Side-chain edits in a minibinder designed against PhoU

The binder covered a largely helical surface of the phosphate-specific transport system accessory protein PhoU from Pseudomonas sp. IPO3749. In the starting model, its two helices lay across a strip of hydrophobic target side chains bordered by polar and charged ones. All structures and binding effects described here were computed, and none was measured.

Target sequence, possibly a single domain: METRHIGNQVRVMIHDALDAFARLDVDQALRVLLADADIDREYQSATRTLMTYMIEDPRHISRVINVMWVLRSLERIGDHARNISEQVIYMVKGLDVRHTSVDEIEQKVQR

Starting binder, 66 residues: MVKLSKAQRKKMKKFLTKLSKAITAFMKVVNAYFAALAADGDSEDAELVYQFNKAKLRMKRLIRQL

Backbone model:
Amino acid sequence: METRHIGNQVRVMIHDALDAFARLDVDQALRVLLADADIDREYQSATRTLMTYMIEDPRHISRVINVMWVLRSLERIGDHARNISEQVIYMVKGLDVRHTSVDEIEQKVQR
Amino acid sequence: MVKLSKAQRKKMKKFLTKLSKAITAFMKVVNAYFAALAADGDSEDAELVYQFNKAKLRMKRLIRQL
């Protein structure tokens, strides 16, 4: 269930990042950055839960490993979607936002 | 598509290619996982994989336009 939720969020991020690029839409690109932060938190939380599940009952090891590989793959997709969105912001606003909080980016874009 | 410099087009093509490869790696992992769970027949996971594949096709079209 958690994997499916994260998967759907990542799917939406891909769509939004590609739309942001096609339209050079900075606001849409910013929404992708926000979504990636949410997914990062959900990924970390899911990973901790899976580790606990495996420790409590080693019969879960094989299933946990498979789910962790799926989650890792999803996290990498989200990172790439974010990179595309960061390029959109750079191309439109001239702002390199790779190490900038979303709040700070929103302020600079609203100028 | 809007006016992008040659350098911008090359860089965006690189990022789109990396995203496409990451999706392929994900689908390979999910297919291996579903093969282990084949008796479950979860159609919602199949729909998710289908939607990622559609996104990959869209990226191929964007790369050709660059």

Each mutant was built on the incumbent, the best design up to that point, and compared with it. Edited residues always belong to the binder.

Taken together, Tyr33 to Ala and Leu48 to Ala appeared to disfavor predicted binding. Ala33, on the first helix, still touched target Asn66, but Ala48, on the second, gave up target Gly7 and Asn8 and only grazed Arg11. Loss of buried surface was a plausible cause, although the two truncations could not be separated. The starting design remained the incumbent.

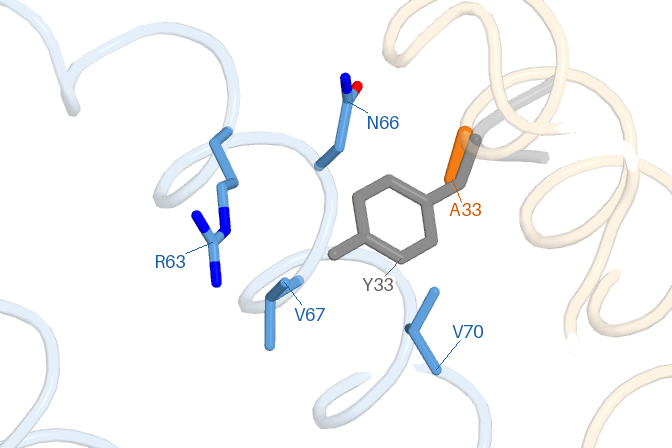
Tyr33 to Ala near target Asn66 and Val70, with the old side chain in gray, the new one in orange and target residues in blue. In every panel, a dashed line is a polar contact in that particular model; some don't hold up in repeat predictions, and the text doesn't count them.

The binder with Ile23 to Lys was predicted to underperform the incumbent by a wide margin. Ile23, in the first helix, had rested against target Ile14 and Ile77, whereas the mutant could not be placed reliably on the target. Burying a charge among these hydrocarbon side chains was probably too costly.

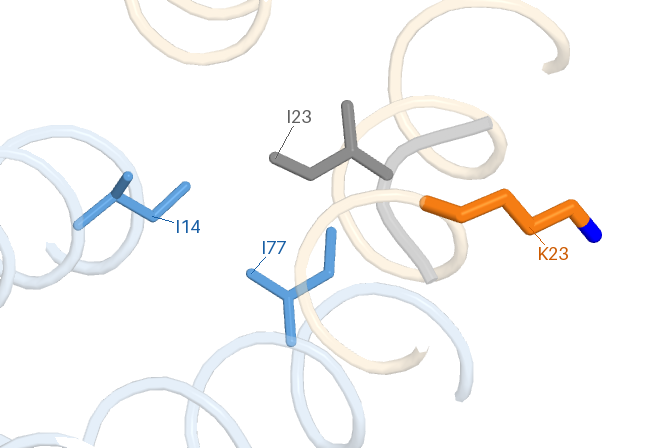
Ile23 to Lys beside target Ile14 and Ile77, with the mutant laid onto the earlier design's pose.

With Leu19 to Ala and Asp45 to Ser, the binder was predicted to grip the target better. On the first helix, Ala19 kept target His80 but let go of Ile77 and Ile84; on the second, Ser45 gave up a salt bridge to target Arg4. Binder Met59 gained target Ile14 as binder Ile23 lost it, and binder Leu62 reached target Phe21. The smaller side chains may have let the helices settle differently, but neither could be credited alone. Both edits were carried forward.

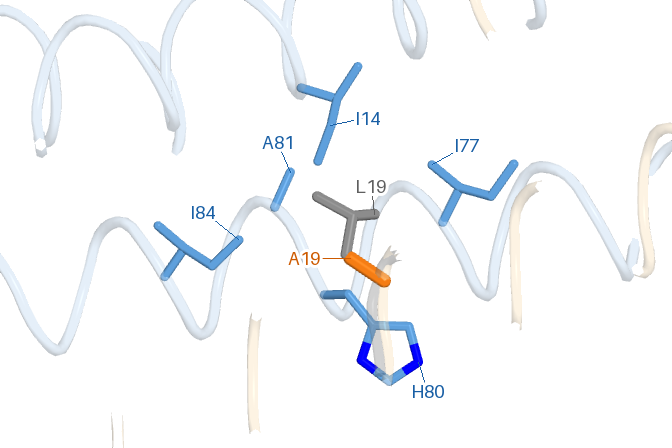
Leu19 to Ala among target Ile77, His80 and Ile84.

The modeled complex suggested that Gln51 to Glu tightened binding relative to the incumbent. This second-helix residue lay against target Arg11 before and after, with no salt bridge appearing. Nearby, binder Ala55 met target His15, and binder Arg58 formed hydrogen bonds to that histidine and its backbone. Better seating around His15 may have helped, though the contacts did not establish the cause. The mutant became the incumbent.

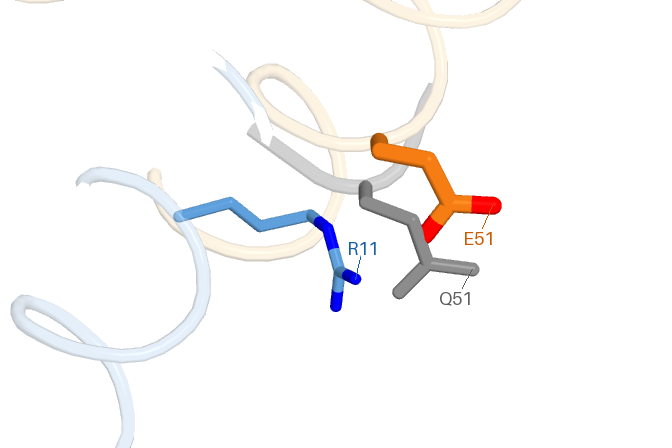
Gln51 to Glu beside target Arg11.

Taken on its own, Met1 to Leu appeared to be binding-neutral in the prediction. The terminal methionine had no lasting contact in the incumbent, while leucine touched target Ala22. A small contact at a presumably mobile chain end seemed to add little, and the edit was not kept.

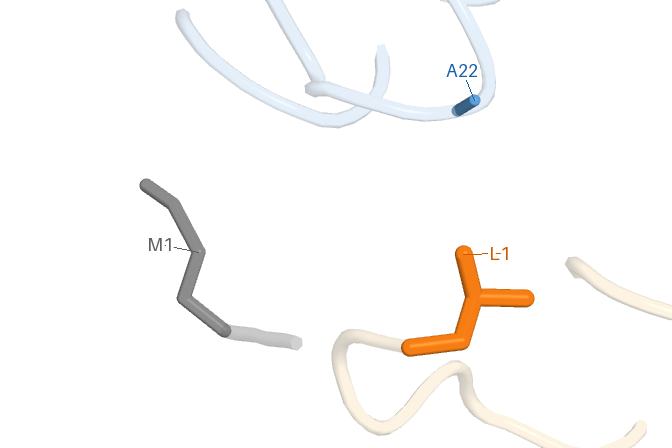
Met1 to Leu near target Ala22, with the old binder laid onto the new pose.

The binder with Glu47 to Gln and Glu51 to Gly matched the incumbent in predicted binding. Position 47, on the second helix, made no persistent target contact in either form. Gly51 lost target Arg11 but hydrogen-bonded through its backbone to target His15, while binder Leu48 picked up Arg11. An acid at position 51 thus seemed dispensable in this setting. Neither edit was retained.

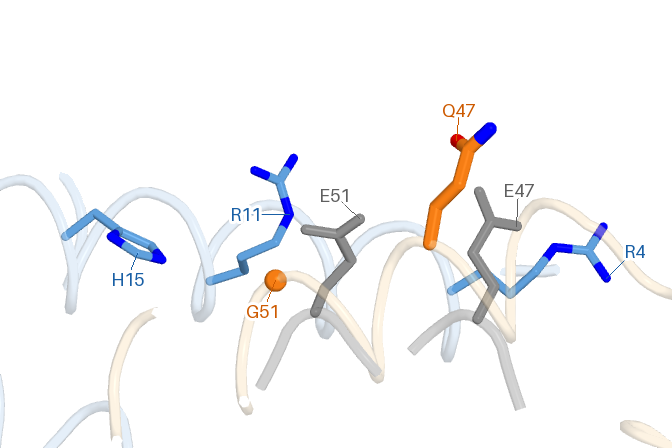
Glu51 to Gly and Glu47 to Gln, with target Arg4, Arg11 and His15.

With Leu37 to Glu and Glu51 to Lys, the modeled binder gripped the target about the same. Glu37, on the first helix, formed a salt bridge with target Arg63 where leucine had made no regular contact. Lys51 brought a positive charge close to target Arg11, and binder Ala55 and Arg58 lost their hold on target His15. A gain and a penalty may have canceled, or both may have been small. The incumbent stood.

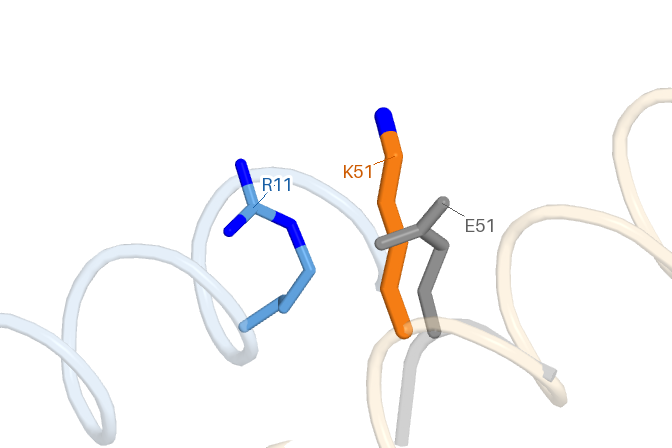
Glu51 to Lys beside target Arg11.

Modeling suggested that Ala22 to Glu tightened binding to the target. This first-helix alanine had only brushed target Ile77 and His80, whereas glutamate reached His80, lay against it and formed a hydrogen bond. The binder also shifted: its Leu4 moved from target Phe21 to Leu24, its Leu16 met Phe21, and its Phe15 replaced its Met12 on target Ile84. The hydrogen bond and the repacking could both have contributed. The edit was carried forward.

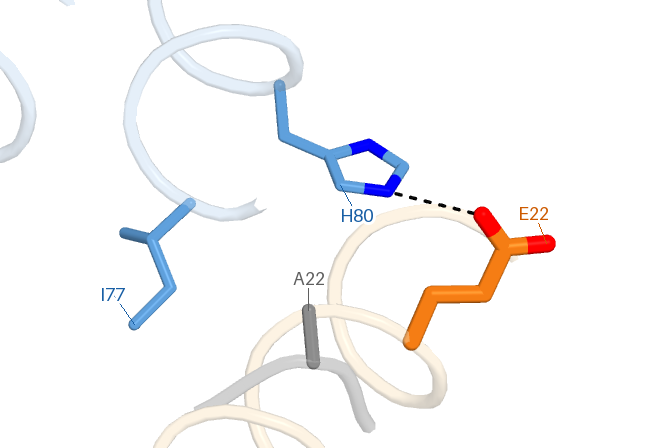
Ala22 to Glu beside target Ile77 and His80.

By itself, Phe15 to Leu appeared to disfavor predicted binding. Leucine touched the same target residues from the first helix, Asn83, Ile84 and Gln87, but the pose moved and binder Glu22 lost its hydrogen bond to target His80. The broader aromatic ring probably helped hold the helix in place, and Phe15 was retained.

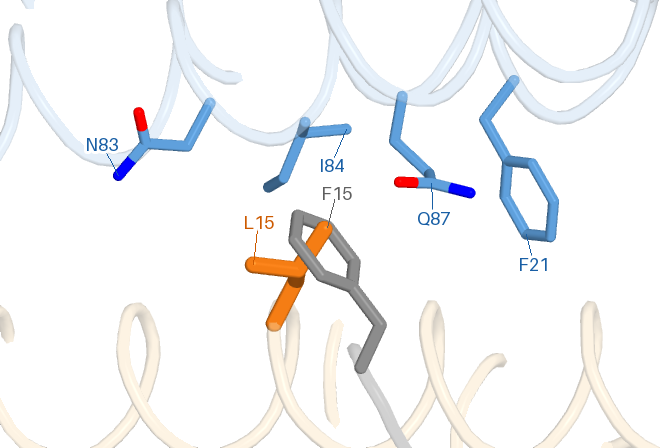
Phe15 to Leu among target Phe21, Asn83, Ile84 and Gln87.

The binder with Glu22 to Ala and Glu51 to Leu was predicted to fall far short of the incumbent. Binder Ala22 touched target Ile77 in place of His80. Leu51 stayed against target Arg11 but lacked the hydrogen bonds that Glu51 had by then formed with target His15. The pose shifted, returning binder Leu4 to target Phe21 and binder Met12 to target Ile84. Undoing the Glu22 gain likely mattered, but the share due to Leu51 was unresolved.

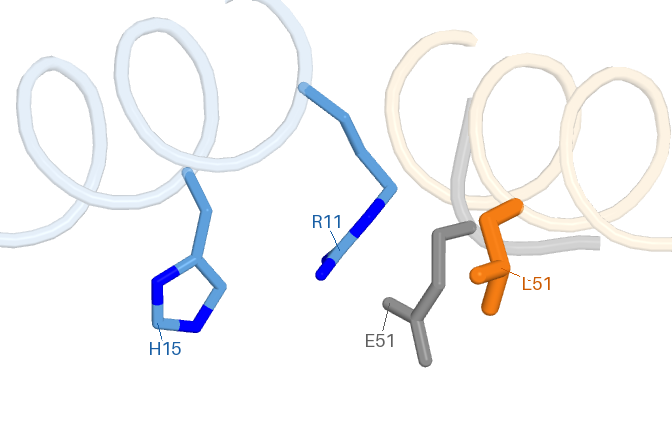
Glu51 to Leu near target Arg11 and His15.

With Phe26 to Gln, the binder was expected to grip the target about as well as before. Glutamine preserved this first-helix position's contacts with target Ser73, Arg76 and Ile77 and added a hydrogen bond to Ser73. At this partly polar site, the bond may have compensated for the missing ring. The incumbent was unchanged.

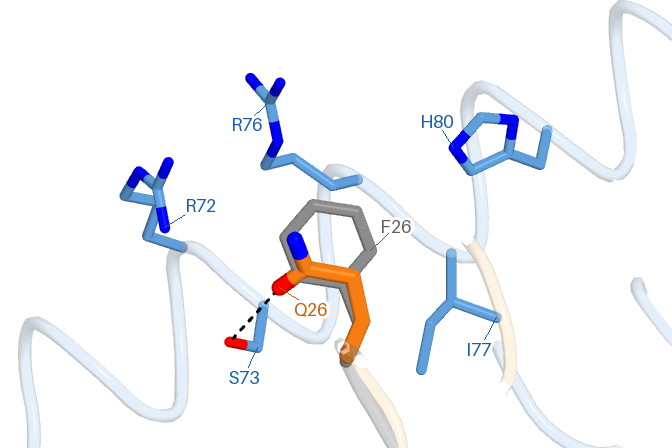
Phe26 to Gln beside target Ser73, Arg76 and Ile77.

The modeled complex suggested that Tyr33 to Asp greatly loosened binding. Tyrosine had spanned target Thr3 and Val70, whereas aspartate touched only Asn66. At the far end, binder Leu4 and Met12 again reverted to their earlier partners. Together with the mutant containing Ala33, this pointed to a need for a large side chain here, with the charge possibly adding a cost.

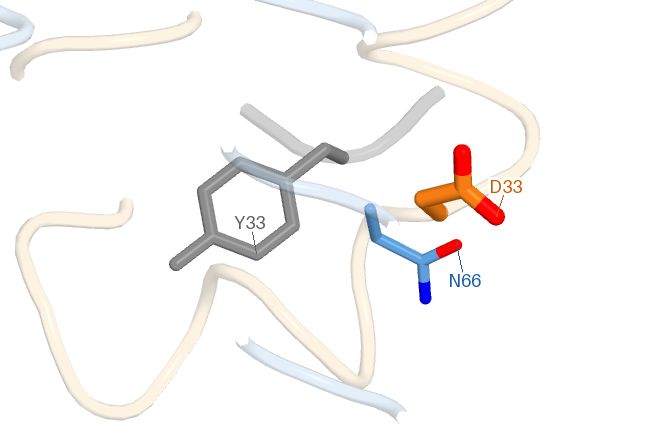
Tyr33 to Asp near target Asn66, with the old binder laid onto the new pose.

Taken alone, Glu44 to Lys appeared to disfavor predicted binding strongly. Glu44, near the start of the second helix, had formed a salt bridge with target Arg4. Lysine remained against the arginine but presumably replaced attraction with repulsion, and the same reversion of binder Leu4 and Met12 followed. Glu44 was kept.

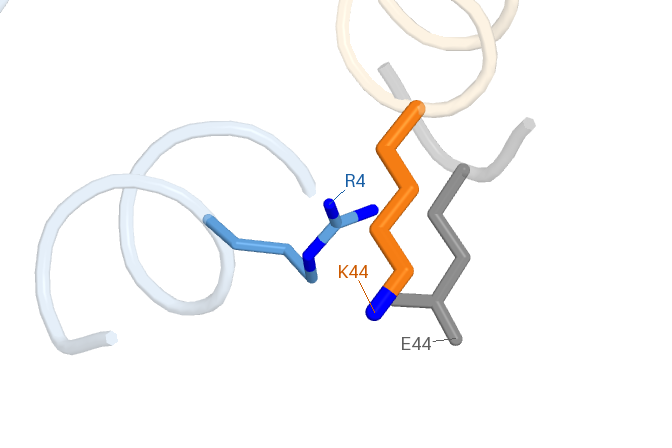
Glu44 to Lys beside target Arg4, with the old binder laid onto the new pose.

The binder with Val30 to Leu and Ala55 to Met badly underperformed the incumbent in the prediction. Leu30, on the first helix, exchanged target Ser73 and Leu74 for Val70, while Met55, on the second, extended from target Ile14 to His15. The pose shifted as well. Added bulk may have crowded a close-fitting interface, although either edit could have been responsible.

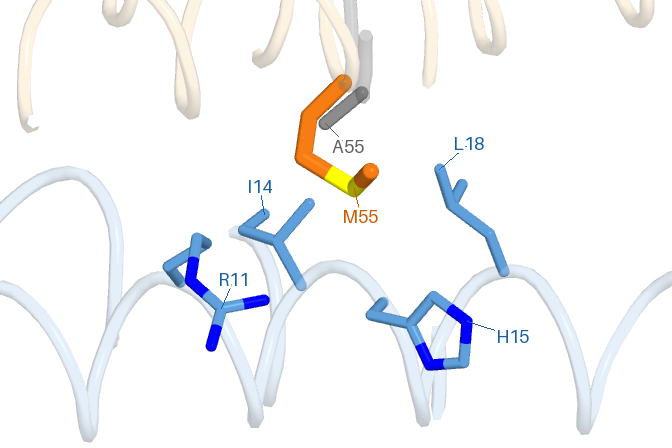
Ala55 to Met among target Arg11, Ile14, His15 and Leu18.

With Gln8 to Val and Leu62 to Gln, the binder's predicted grip was about the same. Val8, early in the first helix, lost target Met91, and Gln62, late in the second, only skimmed the target's Leu18, Phe21 and Ala22 where leucine had packed against Leu18 and Ala22. Binder Glu51 also lost its hydrogen bonds to target His15. New contacts, including binder Ala19 with target Ile84, may have offset these losses. Neither edit was adopted.

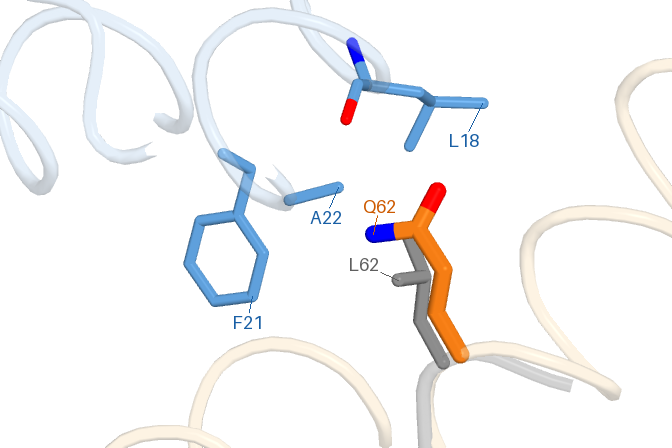
Leu62 to Gln near target Leu18, Phe21 and Ala22.

Modeling suggested that Leu48 to Tyr loosened binding considerably. Leucine had nestled among target Arg4, Gly7, Asn8 and Arg11. Tyrosine kept only Gly7 and reached the backbone of target Thr3 with a hydrogen bond. The long, rigid side chain seemed a poor fit for the shallow hollow over the glycine, and the new bond did not make up for it.

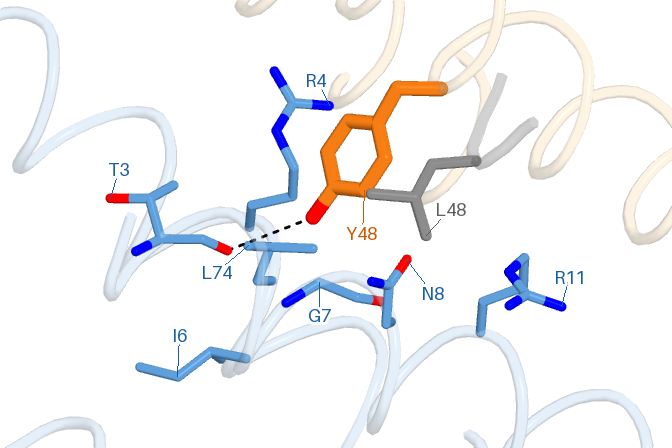
Leu48 to Tyr among target Thr3, Arg4, Gly7, Asn8 and Arg11.

On its own, Leu48 to Glu appeared to weaken predicted binding sharply. Glutamate formed a salt bridge with target Arg11 and kept Asn8, but left Gly7 and Arg4, and binder Asp42 no longer packed against Arg4. As with alanine and tyrosine, leucine's snug nonpolar fit was lost, and it apparently mattered more than a complementary charge.

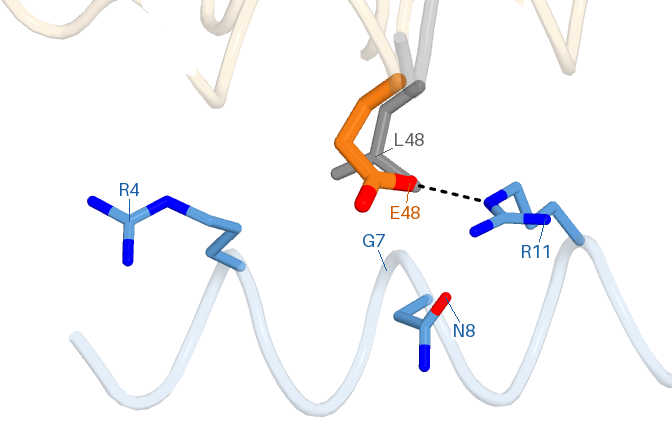
Leu48 to Glu among target Arg4, Gly7, Asn8 and Arg11.

The binder with Arg58 to Tyr was predicted to underperform the incumbent markedly. From the second helix, arginine had hydrogen-bonded to target His15 and its backbone, rested on Leu18 and formed a salt bridge with Asp19. Tyrosine touched His15 and Leu18 and hydrogen-bonded to Asp19, but probably could not replace that charged network. Binder Glu22 also lost its hydrogen bond to target His80.

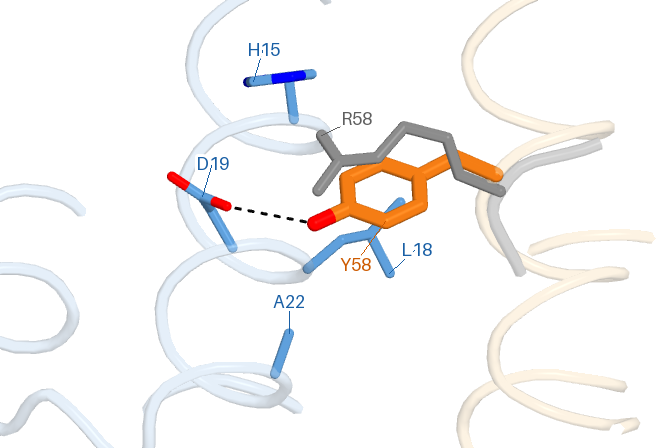
Arg58 to Tyr near target His15, Leu18 and Asp19.

The best design overall carried Leu19 to Ala, Asp45 to Ser, Gln51 to Glu and Ala22 to Glu. It was predicted to bind far better than the starting design, with a confidently modeled interface.

Final binder: MVKLSKAQRKKMKKFLTKASKEITAFMKVVNAYFAALAADGDSESAELVYEFNKAKLRMKRLIRQL

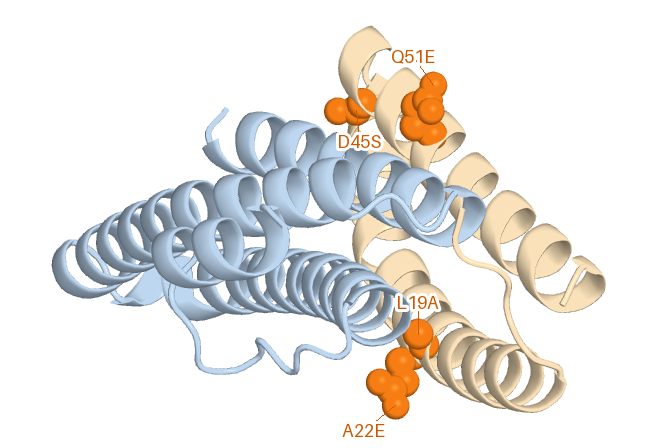
The final complex, with the target in pale blue, the binder in pale orange and side chains that differ from the start as orange spheres.

The predictions favored a closely fitted hydrophobic interface held by specific polar contacts. On the binder, they favored an aromatic ring at position 15 over target Ile84, nonpolar isoleucine at 23, a large residue such as tyrosine at 33 near target Val70, and leucine at 48 over target Gly7. The preferred polar partners were Glu22 for target His80, Glu44 for target Arg4, and Arg58 for target His15 and Asp19. Binder positions 1 and 26 accepted the substitutions tried, as did 8, 37, 47 and 62 in paired edits. Glutamate improved on glutamine at 51 in the models, but did not seem essential.

The predictions argued against lysine at binder positions 23 or 44, a smaller side chain at 15 or 33, tyrosine at 58, and enlarging 30 and 55 together. They also disfavored trading the packing at 48 for a hydrogen bond or salt bridge: a new polar contact was not enough when the side chain lost its fit to the target.